The target is a DUF2190 family protein from an archaeon, and the chain shown may be only one domain of it. The binder is a minibinder, a single small protein of 92 residues.

Target sequence: MSDVNLPADPDTRADFANFVLEENCDHIPIVAEAAMTYRDMIVMEPWCGIADHTLAIGAAGTLHVKRGILVRSSRIETGTVFALFGQEVWFNAVTGEYIDTEAEDLFLVGYVREVVNADGRFGFEKRRYVIEGEAT

Starting design: GYYREPSEFDFEKFSEADTRKYLKAAARVLVKQKVYRPEENAKLVVKLLKRAAKRPEYREFIREVLEYLEENAKKHKHGKYLIKEIKKILAQ

A model of the two together, with the target as the first chain:
């Protein structure tokens, strides 16, 4: 199960991706609180992690919580643009979308490393732990 | 590792609407959020606006960005910088 993350590249879901597999892999055991799909961003406080498995609610599995992995995605909320390197990446755990502006009920999950391209994809460096957003 | 996208915006690949969204977002993020290397990003935003200003269809939009910054970021260090540079761009 864990070796299916080797190597990980979200933009080429059917292909091998560049995933840094370290000797000290950071996977935590979980029981799914909602259905999830392989490679979903999952917030289970304090962690943000990438789903290692497609799980039905109540199923056991793991999250990949390692800090610093590159995540690529097109799951950008309408109106959000990841235009600058190092821009904060906020996540809506209900919609599964990334948002460029801090707000209540959002989670800081990373920082932009690859600005959005014409195909609507961007890349960010993932945090291990979320920060809960505040109203501004 | 794999490198997908350089930092430079490709005006030929984006629609006019998406280009406007990108340029507005870049200015907004610089003045409303913490970003890595903010001085370098400020210069990048100016570079992008200069390139956009070479196209007539974007000049009114660039004025809209200036109005946004004057209303929302007039006292911000990077807002002041952007306002100054945009006024120079629009004077050309």

The site is built mostly from strands and loops. The target's loop from Val81 to Phe85 offers a largely nonpolar surface and runs into a strand carrying Gly86, Gln87 and Glu88. Around it lie Asp100 and Thr101, a strand with Tyr111, Arg113 and Glu114, the loop from Val115 to Ala118, and the charged residues Asp11, Arg72 and Arg121. The site therefore mixes greasy patches with charges of both signs.

The starting design meets this surface with its N-terminal loop, its first helix, the loop that follows and the start of its second helix. It is the first lead, and a candidate replaces the current lead only when it is superior by the score. Structures and outcomes alike are computed, and no experiment has tested whether any change in binding is real.

The first candidate carries N41R. In the starting design, the binder's Asn41, in helix 2, packs against the target's Leu84 and its side chain hydrogen-bonds to the backbone of Phe85. The edit leaves predicted affinity about level, and the starting design remains the current lead. Arg41 only grazes Phe85, while the binder's Gln33 gains a side-chain hydrogen bond to the backbone of Glu88, which may offset part of the loss.

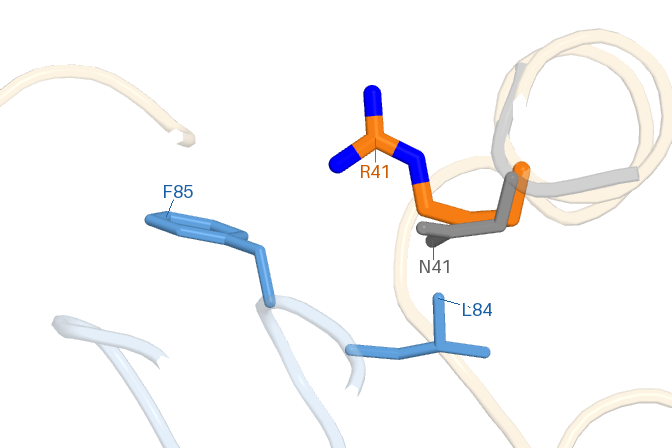
N41R in close-up, with the old side chain in gray, the new one in orange and the target's Leu84 and Phe85 in blue. Here and below, any dashes link polar atoms that lie close in one sampled model; some don't hold up in repeat predictions, and the text doesn't count them.

K13N changes a loop residue of the binder. Lys13 makes only slight contact with the target's Ala118. By the score the candidate is inferior, and the lead is unchanged. With Asn13 the model gives no placement that can be trusted, and so slight a contact does not explain the drop.

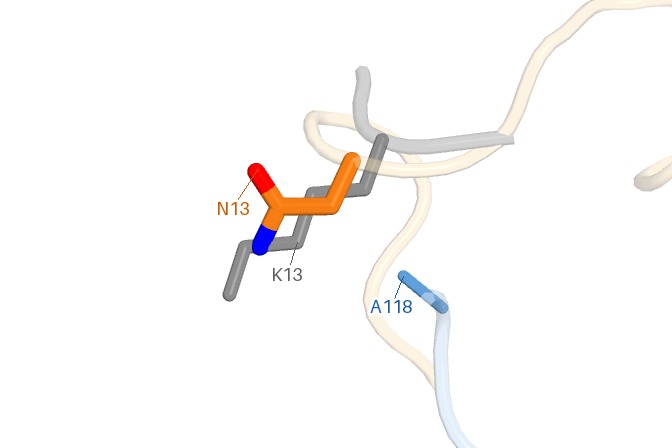
K13N in close-up, with the target's Ala118.

In R28Y, the edit falls in helix 1, where the binder's Arg28 forms a salt bridge with the target's Asp100. Predicted affinity falls, so the lead stays. No reliable pose emerges for Tyr28; a likely reason for the fall is that neutral Tyr cannot replace the positive charge facing Asp100.

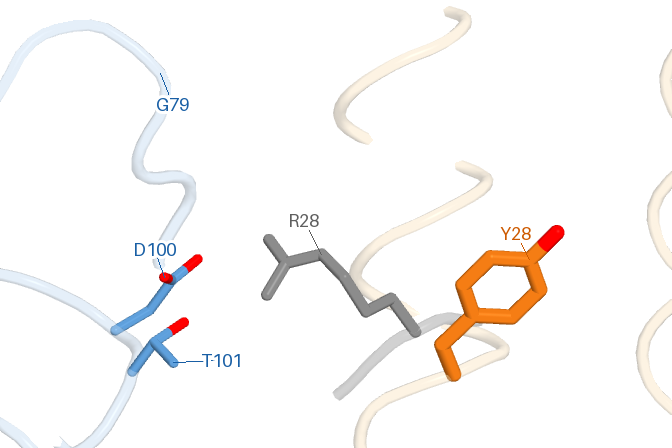
R28Y in close-up, with the target's Gly79, Asp100 and Thr101.

Y22L also alters helix 1. The binder's Tyr22 packs on the target's Ala83 and Val116, and its side chain hydrogen-bonds to the backbone of Ala83. The candidate is inferior by the score and is set aside. The placement of Leu22 is uncertain, but Leu is nonpolar and can keep only the greasy half of Tyr's role, which probably matters here.

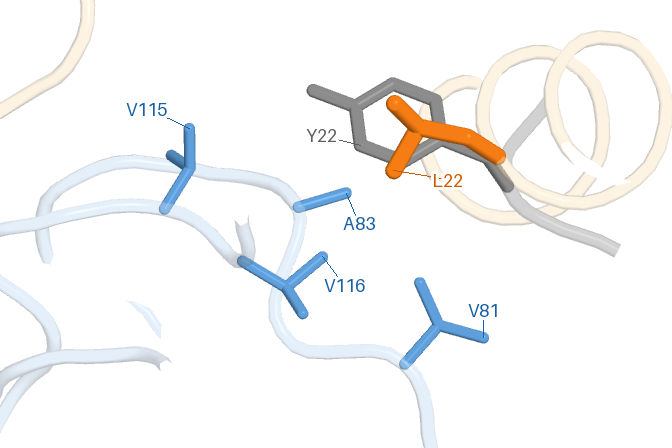
Y22L in close-up, with the target's Val81, Ala83, Val115 and Val116.

The next candidate combines two loop edits, F14L and Q33N. The binder's Phe14 packs on the target's Asn117 and Ala118, while Gln33 hydrogen-bonds through its side chain to the backbone of Asp100. Predicted affinity decreases, and the lead is kept. Neither new residue is placed with confidence. Leu lacks Phe's aromatic ring and Asn is shorter than Gln, so either edit could be at fault; the pair cannot be separated.

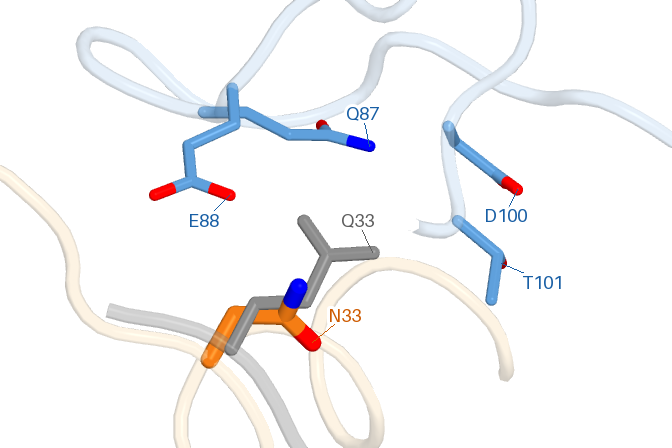
Q33N in close-up, with the target's Gln87, Glu88, Asp100 and Thr101.

R4F replaces a charged residue in the binder's N-terminal loop. Arg4 forms a salt bridge with the target's Asp11 and also packs on Arg72, whose like charge lies close by. The result is inferior by the score, and the lead holds. The model does not settle on a dependable pose, perhaps because a nonpolar ring suits this charged neighborhood poorly.

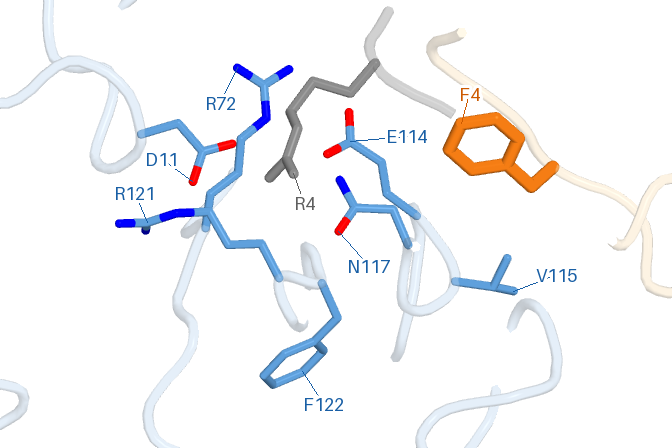
R4F in close-up, the variant laid onto the earlier design's pose, with the target's Asp11, Arg72, Glu114, Val115, Asn117, Arg121 and Phe122.

A26N and N41F come together. The binder's Ala26, in helix 1, packs on the target's Leu84, as does Asn41, which also bonds to the backbone of Phe85. Predicted affinity is essentially unchanged, and the lead remains. The pose, however, is different: Asn26 and Phe41 now both rest against the target's Pro29. The even result therefore says little about what either residue would do at the original site.

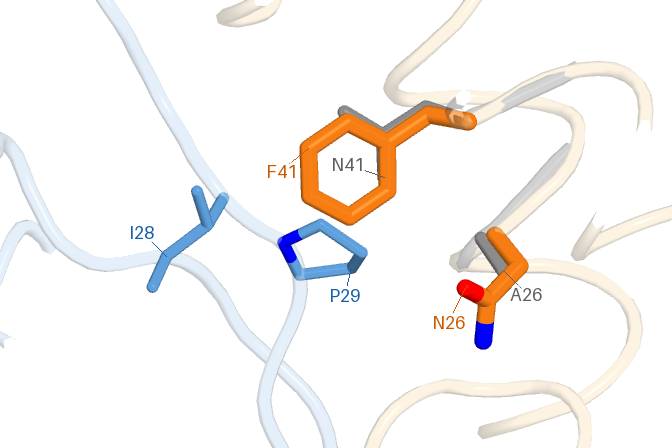
N41F and A26N in close-up, the old binder laid onto the new pose, with the target's Ile28 and Pro29.

The pair R4F and F14D touches two contacts already described: Arg4 with Asp11 and Arg72, and Phe14 with Asn117 and Ala118. The candidate is inferior, leaving the lead in place, and neither side chain is confidently positioned. Asp14 gives up aromatic packing for a charge, which may hurt, but R4F alone also lowers the score, so the share due to F14D is unknown.

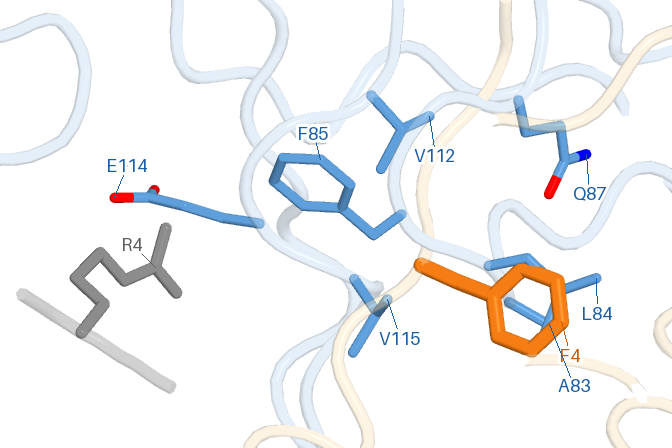
R4F in close-up, the variant laid onto the earlier design's pose, with the target's Ala83, Leu84, Phe85, Gln87, Val112, Glu114 and Val115.

E5F and A26V are made together. The binder's Glu5, in the N-terminal loop, has no lasting contact with the target, whereas Ala26 packs on Leu84. Predicted affinity falls and the lead stands. The new pose is not reliable, so the contacts do not show whether the larger side chain at 5, the one at 26, or both are responsible.

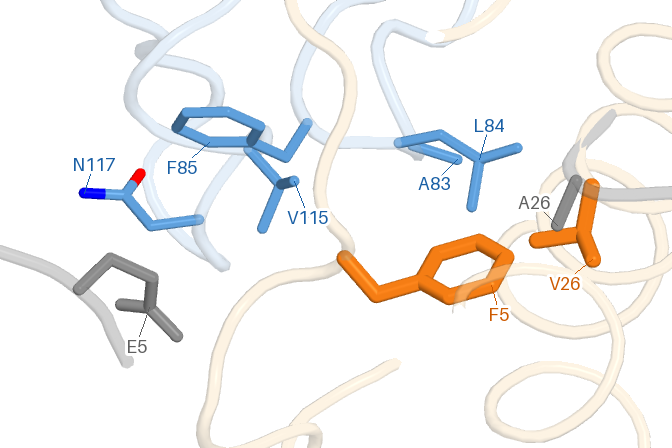
E5F and A26V in close-up, the variant laid onto the earlier design's pose, with the target's Ala83, Leu84, Phe85, Val115 and Asn117.

R4K and V29I form another pair. Arg4 has the contacts given above; Val29, in helix 1, packs on the target's Leu84 and Gln87. This candidate is superior by the score and becomes the current lead. Lys4 keeps no steady contact, while Ile29 holds Leu84 and Gln87 and reaches Asp100 as well. Ile is slightly larger than Val, which may explain the wider contact, but the gain belongs to the pair.

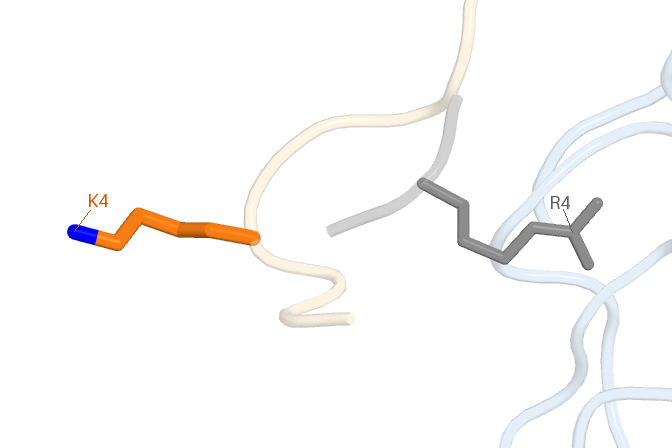
R4K in close-up, the old binder laid onto the new pose, with no target residue close enough to be drawn.

Starting from this lead, I29Y and K34Y are tried together. Ile29 has the three contacts just named, and Lys34, in the following loop, merely skims the target's Gly86. Predicted affinity falls sharply, and the lead is retained. No trustworthy pose is found. Tyr29 may be too bulky and polar for a spot filled by an aliphatic side chain, though K34Y could share the blame.

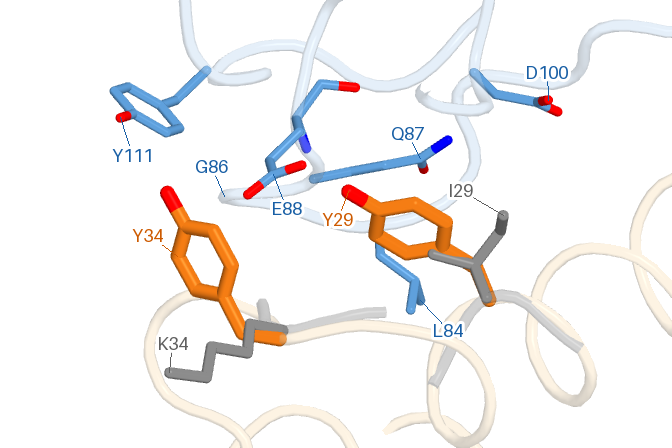
I29Y and K34Y in close-up, the variant laid onto the earlier design's pose, with the target's Leu84, Gly86, Gln87, Glu88, Asp100 and Tyr111.

Y36E stands alone. The binder's Tyr36, in the loop between the helices, packs on the target's Phe85 and Gly86. The edit is far superior by the score, and its carrier is the new lead. Glu36 still packs on Gly86, pairs with it backbone to backbone, and forms a salt bridge with Arg113. Elsewhere, Gln33 hydrogen-bonds to Thr101 and the binder's Arg37 packs on Phe85. The likeliest reason is that Glu offers Arg113 an opposite charge.

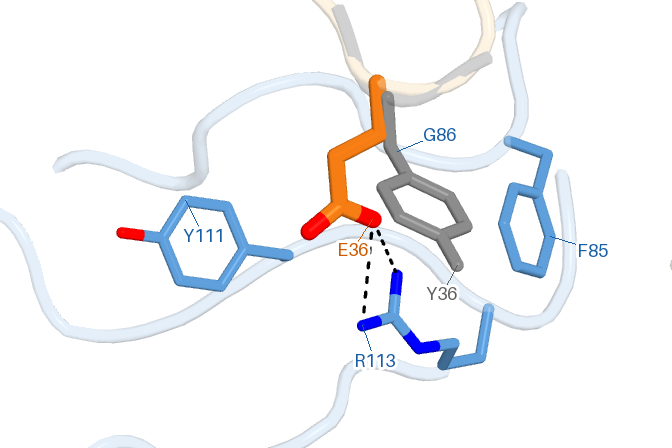
Y36E in close-up, with the target's Phe85, Gly86, Tyr111 and Arg113.

Y3F and E36P are joined in one candidate. The binder's Tyr3 packs on the target's Leu70, and Glu36 has the contacts just described. The outcome is far inferior, and the lead is kept. The pose shifts: Phe3 only brushes Phe85 and Arg113, and Pro36 packs on Phe85 and Gly86 without the hydrogen bond or salt bridge. Gln33 moves from Thr101 to Glu88, and Asn41 loses Leu84. Pro has no charge to offer Arg113, a probable part of the loss, though Y3F may contribute.

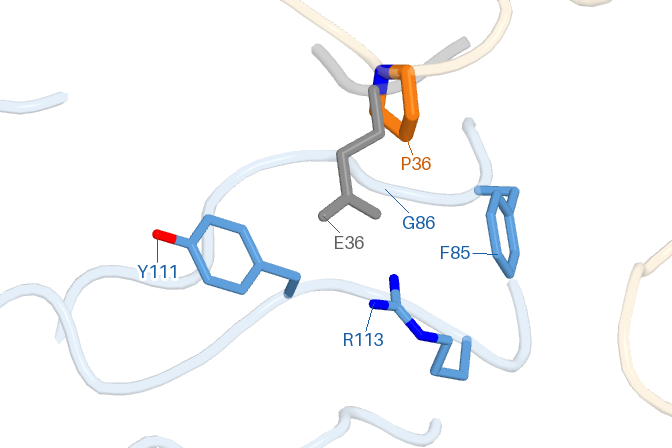
E36P in close-up, with the target's Phe85, Gly86, Tyr111 and Arg113.

E5N returns to Glu5, which still has no lasting contact. Predicted affinity holds steady, so the lead does not change. Asn5 does no more than graze the target's Phe85, in keeping with a position that carries little of the interface.

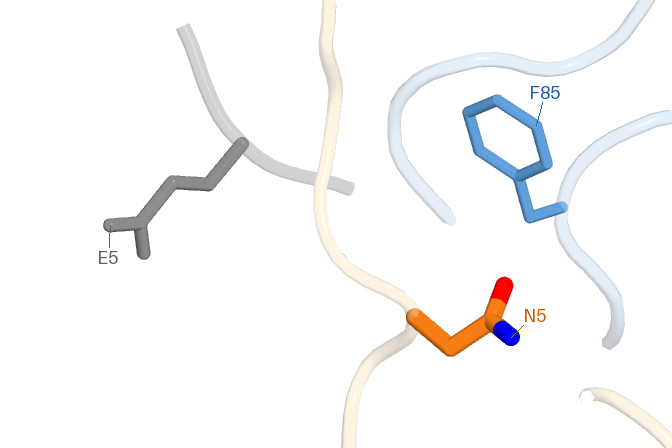
E5N in close-up, the old binder laid onto the new pose, with the target's Phe85.

K4N is paired with L44E, in helix 2. Neither Lys4 nor Leu44 has a steady contact beforehand. Predicted affinity rises, and this candidate becomes the current lead. Asn4 hydrogen-bonds through its side chain to the backbone of Arg113, while Glu44 still touches nothing steadily. The backbone of the binder's Gly1 bonds to Asn117, and Tyr2 leaves Leu70 for Arg72 and Glu114; Pro6 loses Phe85 and Ala26 loses Leu84. Asn4's new bond plausibly helps, but no variant isolates it from L44E.

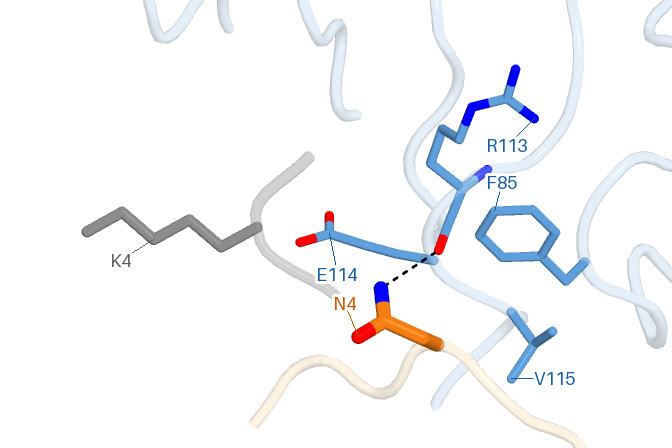
K4N in close-up, the old binder laid onto the new pose, with the target's Phe85, Arg113, Glu114 and Val115.

N41Y revisits Asn41, which packs on Leu84 and bonds to the backbone of Phe85. The candidate is far inferior by the score, and the lead survives. Tyr41 has no confident placement. Its rigid ring may be harder to fit here than the flexible chain of Arg, which left the starting design's score about level.

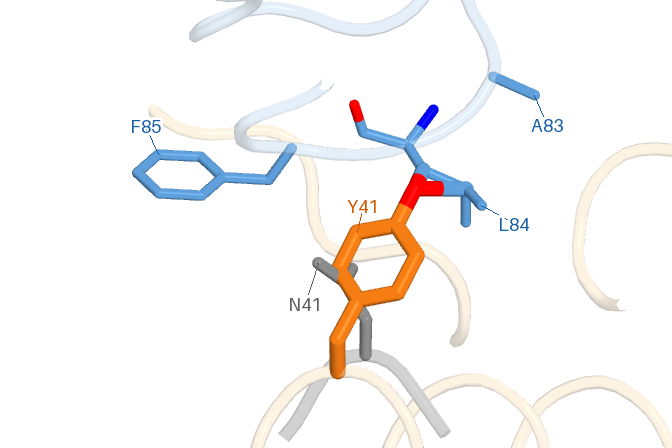
N41Y in close-up, with the target's Ala83, Leu84 and Phe85.

I29V and E36Q are tested together. Ile29 packs on Leu84 and Gln87; Glu36 pairs with Gly86 through the backbone, packs on Gly86 and Tyr111, and forms the salt bridge with Arg113. The score barely moves, and the lead is unchanged. Val29 keeps both contacts, and Gln36 keeps everything except the salt bridge, replacing it with a hydrogen bond to Arg113. A polar partner for Arg113 may thus serve nearly as well as a charged one.

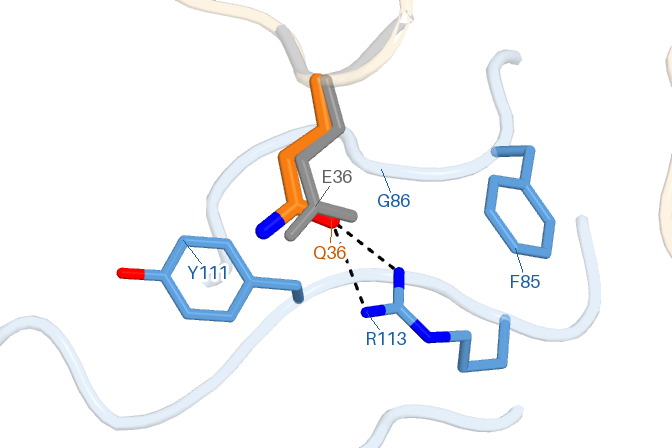
E36Q in close-up, with the target's Phe85, Gly86, Tyr111 and Arg113.

The best design overall is the candidate that brought in K4N and L44E. It differs from the starting design by R4N, V29I, Y36E and L44E, and is far superior to it by the score.

Best design: GYYNEPSEFDFEKFSEADTRKYLKAAARILVKQKVERPEENAKEVVKLLKRAAKRPEYREFIREVLEYLEENAKKHKHGKYLIKEIKKILAQ

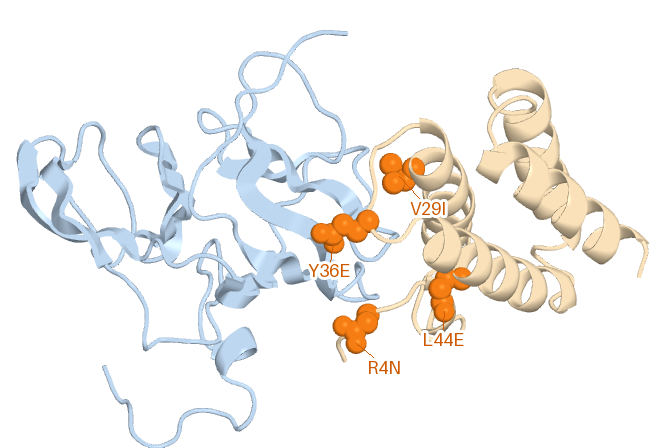
The whole final complex, with the target in pale blue, the binder in pale orange and the side chains that differ from the start as orange spheres.

For this target, the predictions favor a binder that matches each patch in kind. Position 36 gives the clearest lesson: beside Arg113 they favor Glu, with Gln apparently close behind, over Tyr, and probably over Pro. In helix 1, they favor Arg28 opposite Asp100, Tyr22 against Ala83 and Val116, and a modest aliphatic residue, Val or Ile, at 29 against Leu84 and Gln87. Asn41 is best left alone: Arg gains nothing, Tyr is strongly disfavored, and Phe was level only in a different pose. At position 4, a polar side chain looks safer than Phe, with Asn in the best design, although the edits that improved on Arg4 always came with others. Phe14 and Gln33 are worth keeping, more tentatively, since their replacements were never tested alone. Lys13 also seems better kept, for reasons the contacts do not show. What to avoid, on these predictions, is a nonpolar ring among the charges near Asp11 and Arg72, the loss of the positive charge facing Asp100, and a binder that leaves Arg113 without a polar partner.